Fitting a nanobody to a plant dUTPase

A proline sits in a loop of deoxyuridine 5'-triphosphate nucleotidohydrolase (dUTPase), an enzyme from a flowering plant, and its ring offers a binder a small, rigid, nonpolar surface. Our binder is a nanobody, with residues numbered sequentially rather than by an antibody scheme. Every structure and binding effect here is a computed prediction, with no experiment behind it.

Target sequence: MAANGATENGSPGIQEPSLKVPKLSENGAAVDHHHLPLLKVKKLSQNAVLPSRASHLSAGYDLSSAAEGNVPARGKALIPTDLSIAIPEGTYARIAPRSGLAWKHSIDVGAGVIDADYRGPVGVILFNHSDVDFEVKPGDRIAQMIIERIMTPYVVEVGDLDSTVRGAGGFGSTGV

Starting nanobody: EVQLVESGGGLVQAGGSLRLSCVASGITVETSWLAWYRQPPGNERDWVATIYKEYLYYADSVKGRFTVSRDNAKNTLYLQMNSLEPEDTATYYCWDELNGIWGQGTLVTVSS

This is the structural model for those sequences.
Amino acid sequence: MAANGATENGSPGIQEPSLKVPKLSENGAAVDHHHLPLLKVKKLSQNAVLPSRASHLSAGYDLSSAAEGNVPARGKALIPTDLSIAIPEGTYARIAPRSGLAWKHSIDVGAGVIDADYRGPVGVILFNHSDVDFEVKPGDRIAQMIIERIMTPYVVEVGDLDSTVRGAGGFGSTGV
Amino acid sequence: EVQLVESGGGLVQAGGSLRLSCVASGITVETSWLAWYRQPPGNERDWVATIYKEYLYYADSVKGRFTVSRDNAKNTLYLQMNSLEPEDTATYYCWDELNGIWGQGTLVTVSS
Repeated sequence: MAANGATENGSPGIQEPSLKVPKLSENGAAVDHHHLPLLKVKKLSQNAVLPSRASHLSAGYDLSSAAEGNVPARGKALIPTDLSIAIPEGTYARIAPRSGLAWKHSIDVGAGVIDADYRGPVGVILFNHSDVDFEVKPGDRIAQMIIERIMTPYVVEVGDLDSTVRGAGGFGSTGV
Repeated sequence: EVQLVESGGGLVQAGGSLRLSCVASGITVETSWLAWYRQPPGNERDWVATIYKEYLYYADSVKGRFTVSRDNAKNTLYLQMNSLEPEDTATYYCWDELNGIWGQGTLVTVSS
């Protein structure tokens, strides 16, 4: 091991999957100067499929059903993925529809906010806005998951807000 | 209105067993996404176990020692806790994920 390998700034083979993944401490805190954010995934059953991206620039990670299911016409269903995840602090995971399912089958995703400290099993709520049942088989890609950076500032009540150039007209640009 | 009422907590010696109950109303436990959480003294709530239909999920810290089950006729969720350790001391909560409803909790104290 190189004595200062941690100082390698690397313009790595950029979008390359061969980047070395740094070791995290046992409590999840980074204890060295070189680490990459990780999407840690635990399979809770042998039917689980790891999230994957269609290409290295894709925003979403495919989520696959771990179960057989049916989303009734004009109804909804919760589909298990049999995954537990740990995402970087300062992010949340958003479950989003797959465009093909939305367009071709009117499949939409409900809820879908996964907090960074959630360790229970990940489920996908699907709505079916069509008049035909939608069948789900184990391994089917039913949604995608996007890891989004967020801020969670303290909430402070104030009596007035600072004026801006847009003022009240700036909210939703008059049109919501 | 969804309500969840836990019971069965108490004081138990290390190595002992306890069964917690969560009686539900306003939902059907058979088809609900229900979980047990626990909050050790002075700490955050930690996920323990989840049940949905025939699917069962356990945190590593309890796997093999705790079993979640339900009685559909009584609309009740159970947590059977075996081989209890002092680290299992916590207030245990039943959680309905889809409605965002917590029970009021039941205290389990495991003495060494």

That proline is the target's Pro121, and at the start the nanobody's Trp33, Trp47, Thr50 and Tyr57 gather around it. Each mutant is built from the current lead, the best design so far, and compared with it. All swaps are in the nanobody.

Problem: What happens with Y52L and Y57M, both in CDR2?

Solution: The mutant is much less likely to bind, by the model. Tyr52 lies against the target's Leu78 and hydrogen-bonds to its backbone, while Tyr57 covers the target's Leu44 and Pro121 and hydrogen-bonds to Asp82. Both replacements lack the ring and hydroxyl, which may be why no reliable pose emerges.

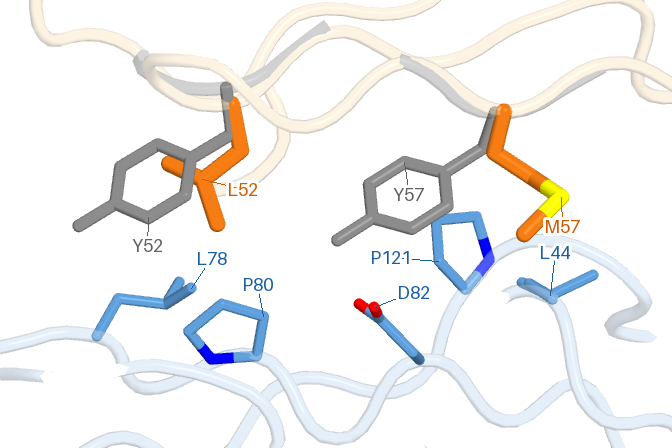
Y52L and Y57M near the target's Leu78, Asp82 and Pro121, with old side chains gray, new ones orange and target residues blue. Each close-up shows one of several predicted models, with close polar atoms joined by dashes; a bond that most other predictions lack is treated as absent in the text.

Problem: How about T50D in CDR2 with E97D in CDR3?

Solution: The modelled interaction gets far weaker, with no dependable pose. Thr50 touches the target's Pro121, and Glu97 only grazes its Tyr118. A carboxylate against a proline ring could be costly, though the shortening at 97 may also matter.

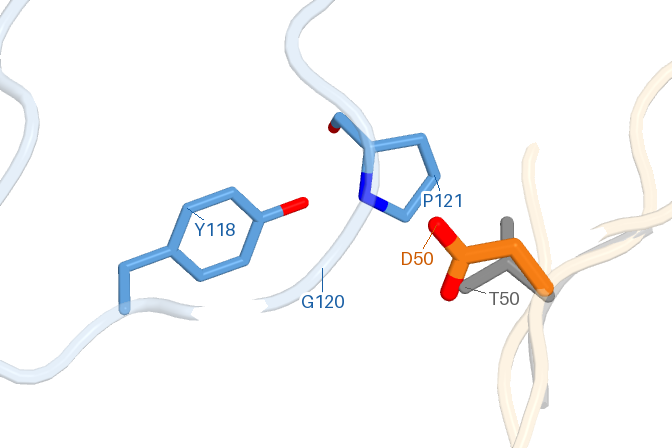
T50D beside the target's Tyr118, Gly120 and Pro121.

Problem: What if CDR2 takes Y52W and Y57A?

Solution: This is a much poorer predicted binder, and its placement is uncertain. Tryptophan keeps an aromatic ring at 52, but alanine probably cannot span the target's Leu44, Asp82 and Pro121 as Tyr57 does.

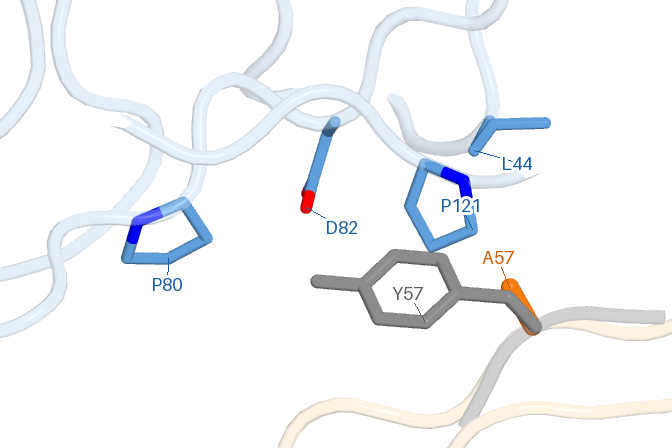
Y57A with the target's Leu44, Asp82 and Pro121.

Problem: And Y52W paired with S32A in CDR1?

Solution: The modelled interaction gets weaker. Neither residue at 32 keeps steady contact with the target. Trp52 rests against the target's Leu78 and Pro80 but lacks the backbone hydrogen bond, a plausible cost. The nanobody's Glu44 also comes near the target's Asp117, pairing negative charges.

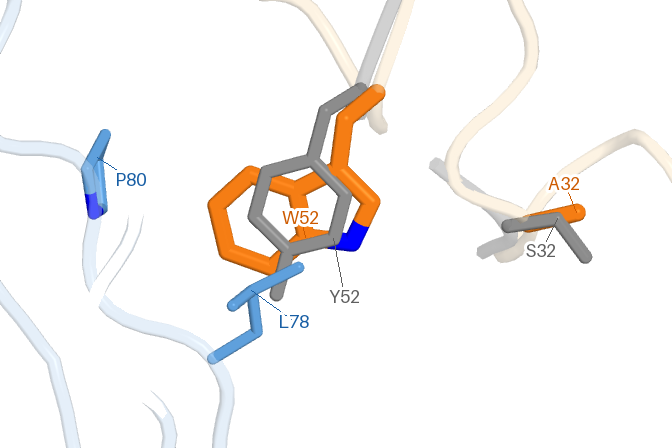
Y52W and S32A, with the target's Leu78 and Pro80.

Problem: What does W33F, in CDR1, do alone?

Solution: Binding becomes much less likely, by the model. Trp33 spreads across the target's Leu78, Pro121 and Gly123. The smaller phenylalanine may cover too little in this design, though the mutant gives no trustworthy pose to check.

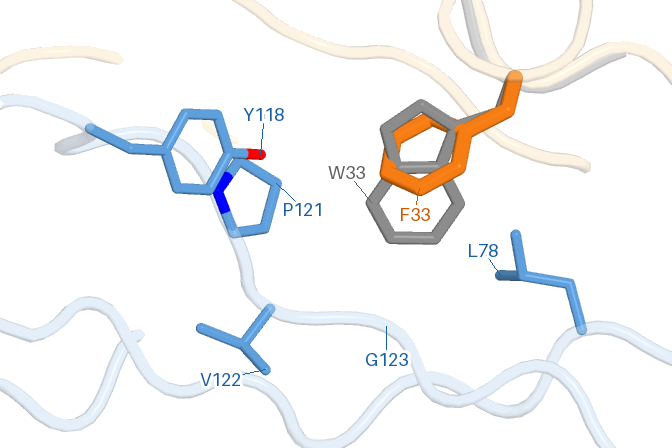
W33F near the target's Leu78, Pro121 and Gly123.

Problem: How does T50K fare?

Solution: It makes a far poorer predicted binder, without a settled pose. Thr50 fits against the target's Pro121, where a long, charged lysine would find no obvious partner.

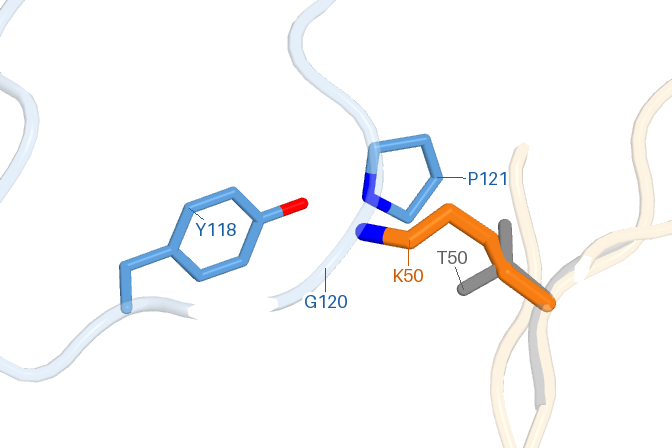
T50K beside the target's Tyr118, Gly120 and Pro121.

Problem: What about Y57N?

Solution: The modelled interaction stays about the same, and the lead is unchanged. Asn57 holds none of the tyrosine's contacts with the target's Leu44, Asp82 and Pro121, and the nanobody docks differently. The contacts do not explain the tie, but asparagine is evidently not doing the tyrosine's job.

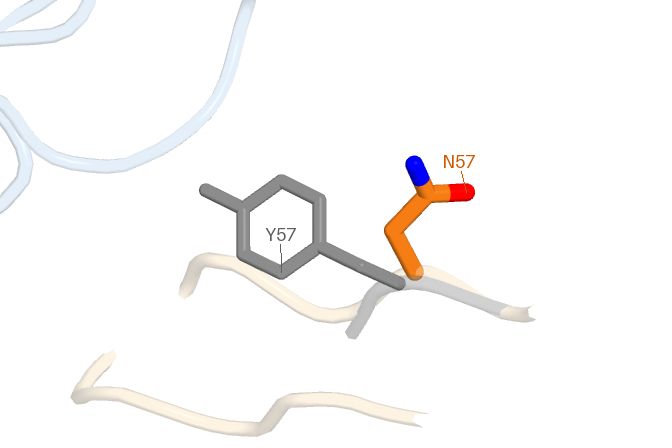
Y57N, with the old binder overlaid on the new pose and no target residue close enough to draw.

Problem: What comes of Y55I and Y57A in CDR2?

Solution: The model finds this mutant much less likely to bind and cannot place it reliably. Tyr55 leans on the target's Ala67 and Pro80, next to the patch under Tyr57. Removing both rings probably strips away too much contact surface.

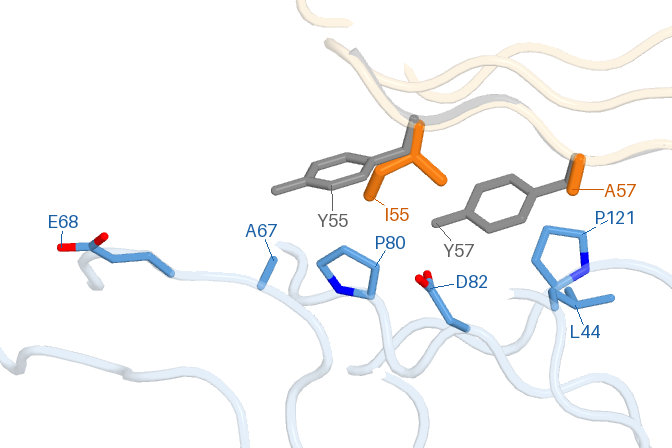
Y55I and Y57A near the target's Ala67, Pro80, Asp82 and Pro121.

Problem: How do T50Q and Y57L work together?

Solution: The modelled interaction gets much weaker, and no convincing pose appears. Glutamine brings a longer polar chain toward the target's Pro121, and leucine cannot hydrogen-bond to its Asp82. Either could be responsible.

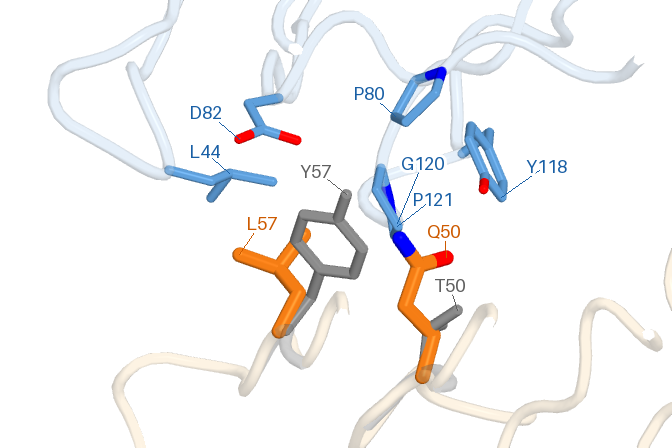
T50Q and Y57L near the target's Leu44, Asp82 and Pro121.

Problem: What does Y55H do?

Solution: It gives a better predicted binder, which becomes the current lead. His55 keeps contact with the target's Pro80 and lets go of Ala67. The pose shifts, bringing the nanobody's Tyr37 against the target's Asn4 and its Glu97 against Met1. The gain may come from this repositioning.

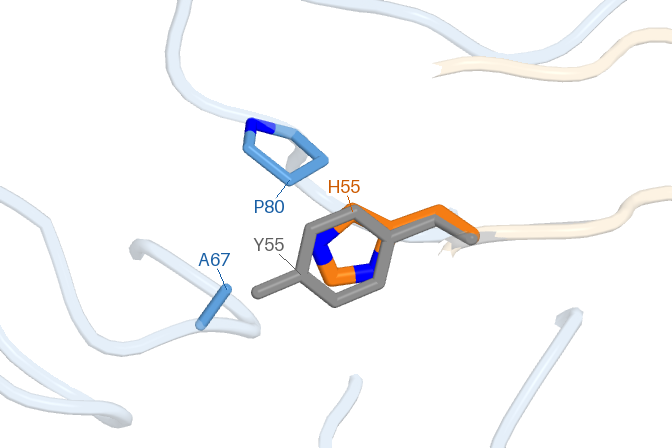
Y55H with the target's Ala67 and Pro80.

Problem: With His55 in place, what about Y52T?

Solution: The result is a far poorer predicted binder with no reliable pose. Threonine keeps a hydroxyl, but is probably too short to cover the target's Leu78 or reach its backbone as Tyr52 does.

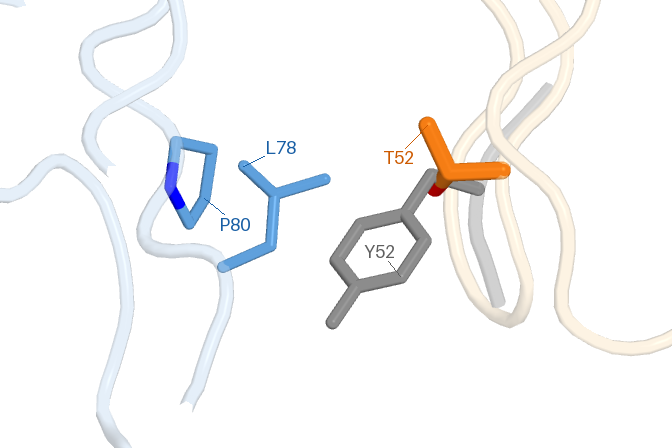
Y52T with the target's Leu78 and Pro80.

Problem: What follows from Y52W and E97L?

Solution: This mutant is less likely to bind, by the model. Trp52 again touches the target's Leu78 without the backbone hydrogen bond. Glu97 lies against the target's Met1 and Ala3, whereas Leu97 only brushes Ala2 and Asn4. The shifted pose also separates the nanobody's Tyr37 from Asn4, so several losses may add up.

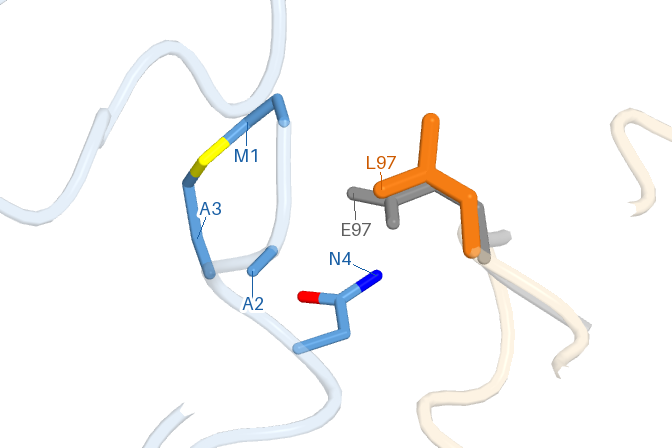
E97L with the target's Met1, Ala2, Ala3 and Asn4.

Problem: What if CDR2 takes T50H and H55R?

Solution: The modelled interaction gets stronger, and this mutant takes over as the current lead. His50 keeps the contact with the target's Pro121, while Arg55 stays on Pro80 and adds a salt bridge to Asp82. As the pose shifts, the nanobody's Glu97 meets and hydrogen-bonds to the target's Tyr118, and Tyr37 leaves Asn4. The new charge pair is a plausible help, but the two swaps cannot be credited separately.

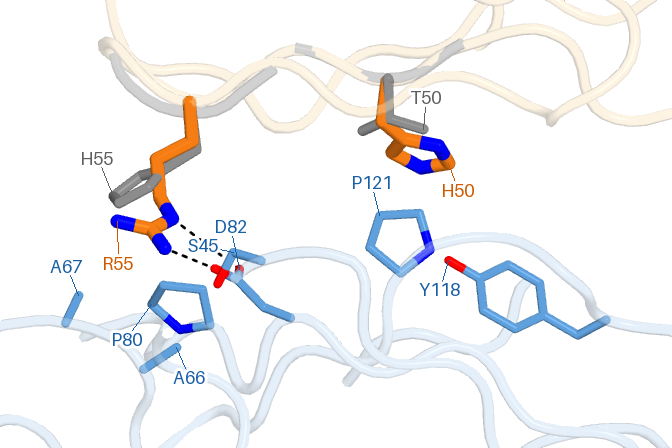
T50H and H55R with the target's Pro80, Asp82 and Pro121.

Problem: How do E97F and L98I fare in CDR3?

Solution: They make a poorer predicted binder. Phe97 gives up the hydrogen bond to the target's Tyr118 and settles on Leu78, while position 98 moves from Leu78 to Ile125. The shift also puts the nanobody's Lys63 near the target's Lys42. The lost bond and the neighboring positive charges could both hurt.

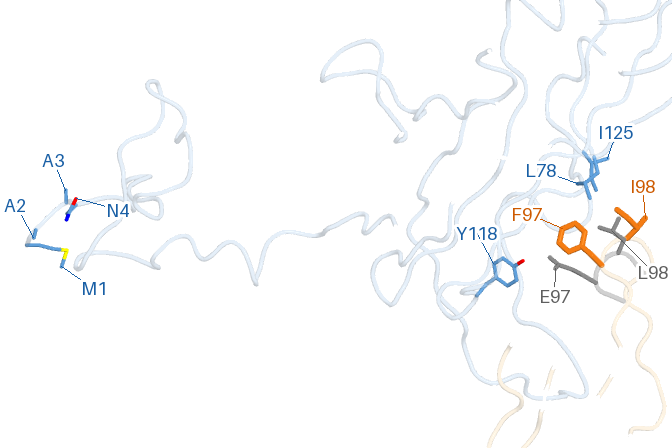
E97F and L98I with the target's Leu78, Tyr118 and Ile125.

Problem: What about W33F together with E97Q?

Solution: This mutant is more likely to bind, by the model, and becomes the current lead. Gln97 keeps the hydrogen bond to the target's Tyr118, lies against Ala3 and Asn4, and adds a bond to the Ala3 backbone, which its amide can donate. Phe33 holds the target's Leu78 and Pro121 but loses Gly123, and Leu98 leaves Leu78 as the pose shifts. W33F alone is very costly in the starting design, so its effect seems to depend on the surrounding residues.

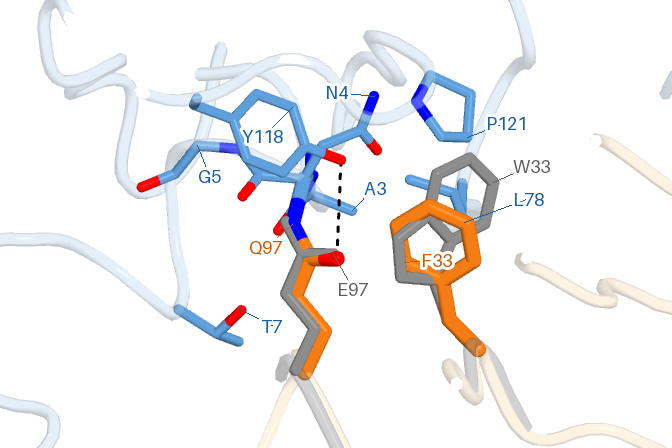
W33F and E97Q with the target's Ala3, Leu78, Tyr118 and Pro121, the old binder overlaid on the new pose.

Problem: What does L98I do on its own?

Solution: The modelled interaction gets weaker. Leu98 now rests on the target's Ala3, whereas Ile98 only skims Leu78 and Ile125 in a shifted pose. The nanobody's Glu44 moves away from the target's Asp117, but that relief apparently does not offset the looser fit.

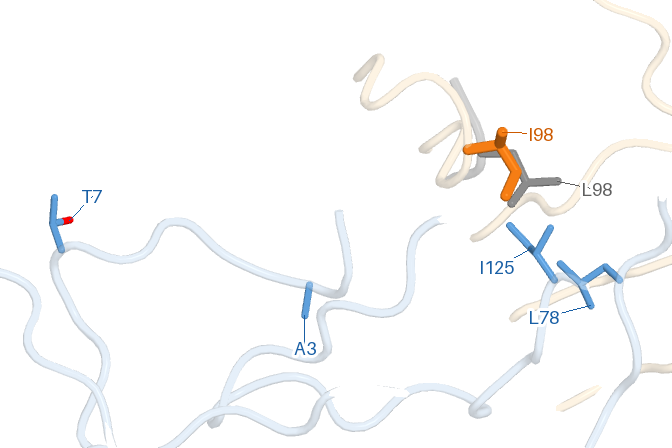
L98I with the target's Ala3, Leu78 and Ile125.

Problem: And R55K with Y57M?

Solution: Binding becomes far less likely, by the model, and the pose is uncertain. Arg55 and Tyr57 both engage the target's Asp82. Lysine keeps the charge but has less reach, and methionine lacks the hydroxyl, so both links may suffer.

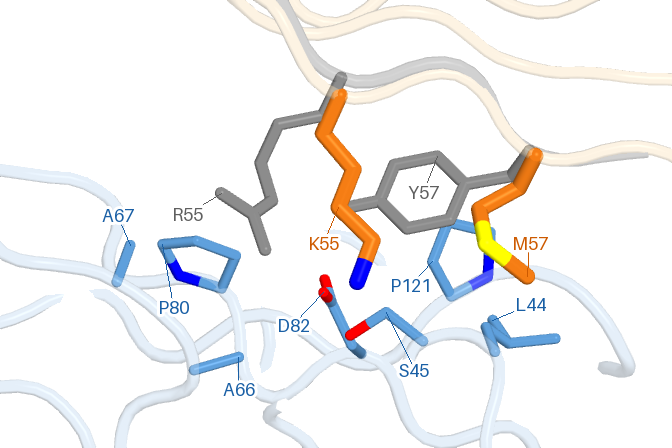
R55K and Y57M near the target's Pro80, Asp82 and Pro121.

The best design overall carries W33F, T50H, Y55R and E97Q. It is a far better predicted binder than the start, with a confidently modelled interface.

Final nanobody: EVQLVESGGGLVQAGGSLRLSCVASGITVETSFLAWYRQPPGNERDWVAHIYKERLYYADSVKGRFTVSRDNAKNTLYLQMNSLEPEDTATYYCWDQLNGIWGQGTLVTVSS

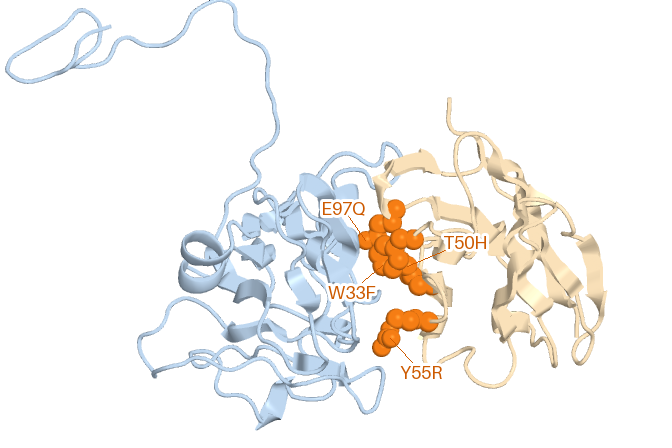
The whole final complex, with the target pale blue, the nanobody pale orange and side chains that differ from the start as orange spheres.

Against this target, the predictions favor rings around Pro121, supplied by the nanobody's Phe33, Trp47, His50 and Tyr57, with hydrogen bonds and salt bridges nearby. They favor tyrosine at 52, for the target's Leu78 and its backbone, and tyrosine at 57 with arginine at 55, for Asp82. Glutamine at 97 links the target's Ala3 and Tyr118, leucine at 98 rests on Ala3, and the nanobody's Asp60, never varied, pairs with the target's Lys42.

The predictions go against any tested replacement of Tyr52, and against mutants carrying aspartate, lysine or glutamine at 50, nonpolar residues at 57 or 97, or isoleucine at 98, though many of these appear only in pairs. They also advise against shrinking Trp33 in the starting design without other changes.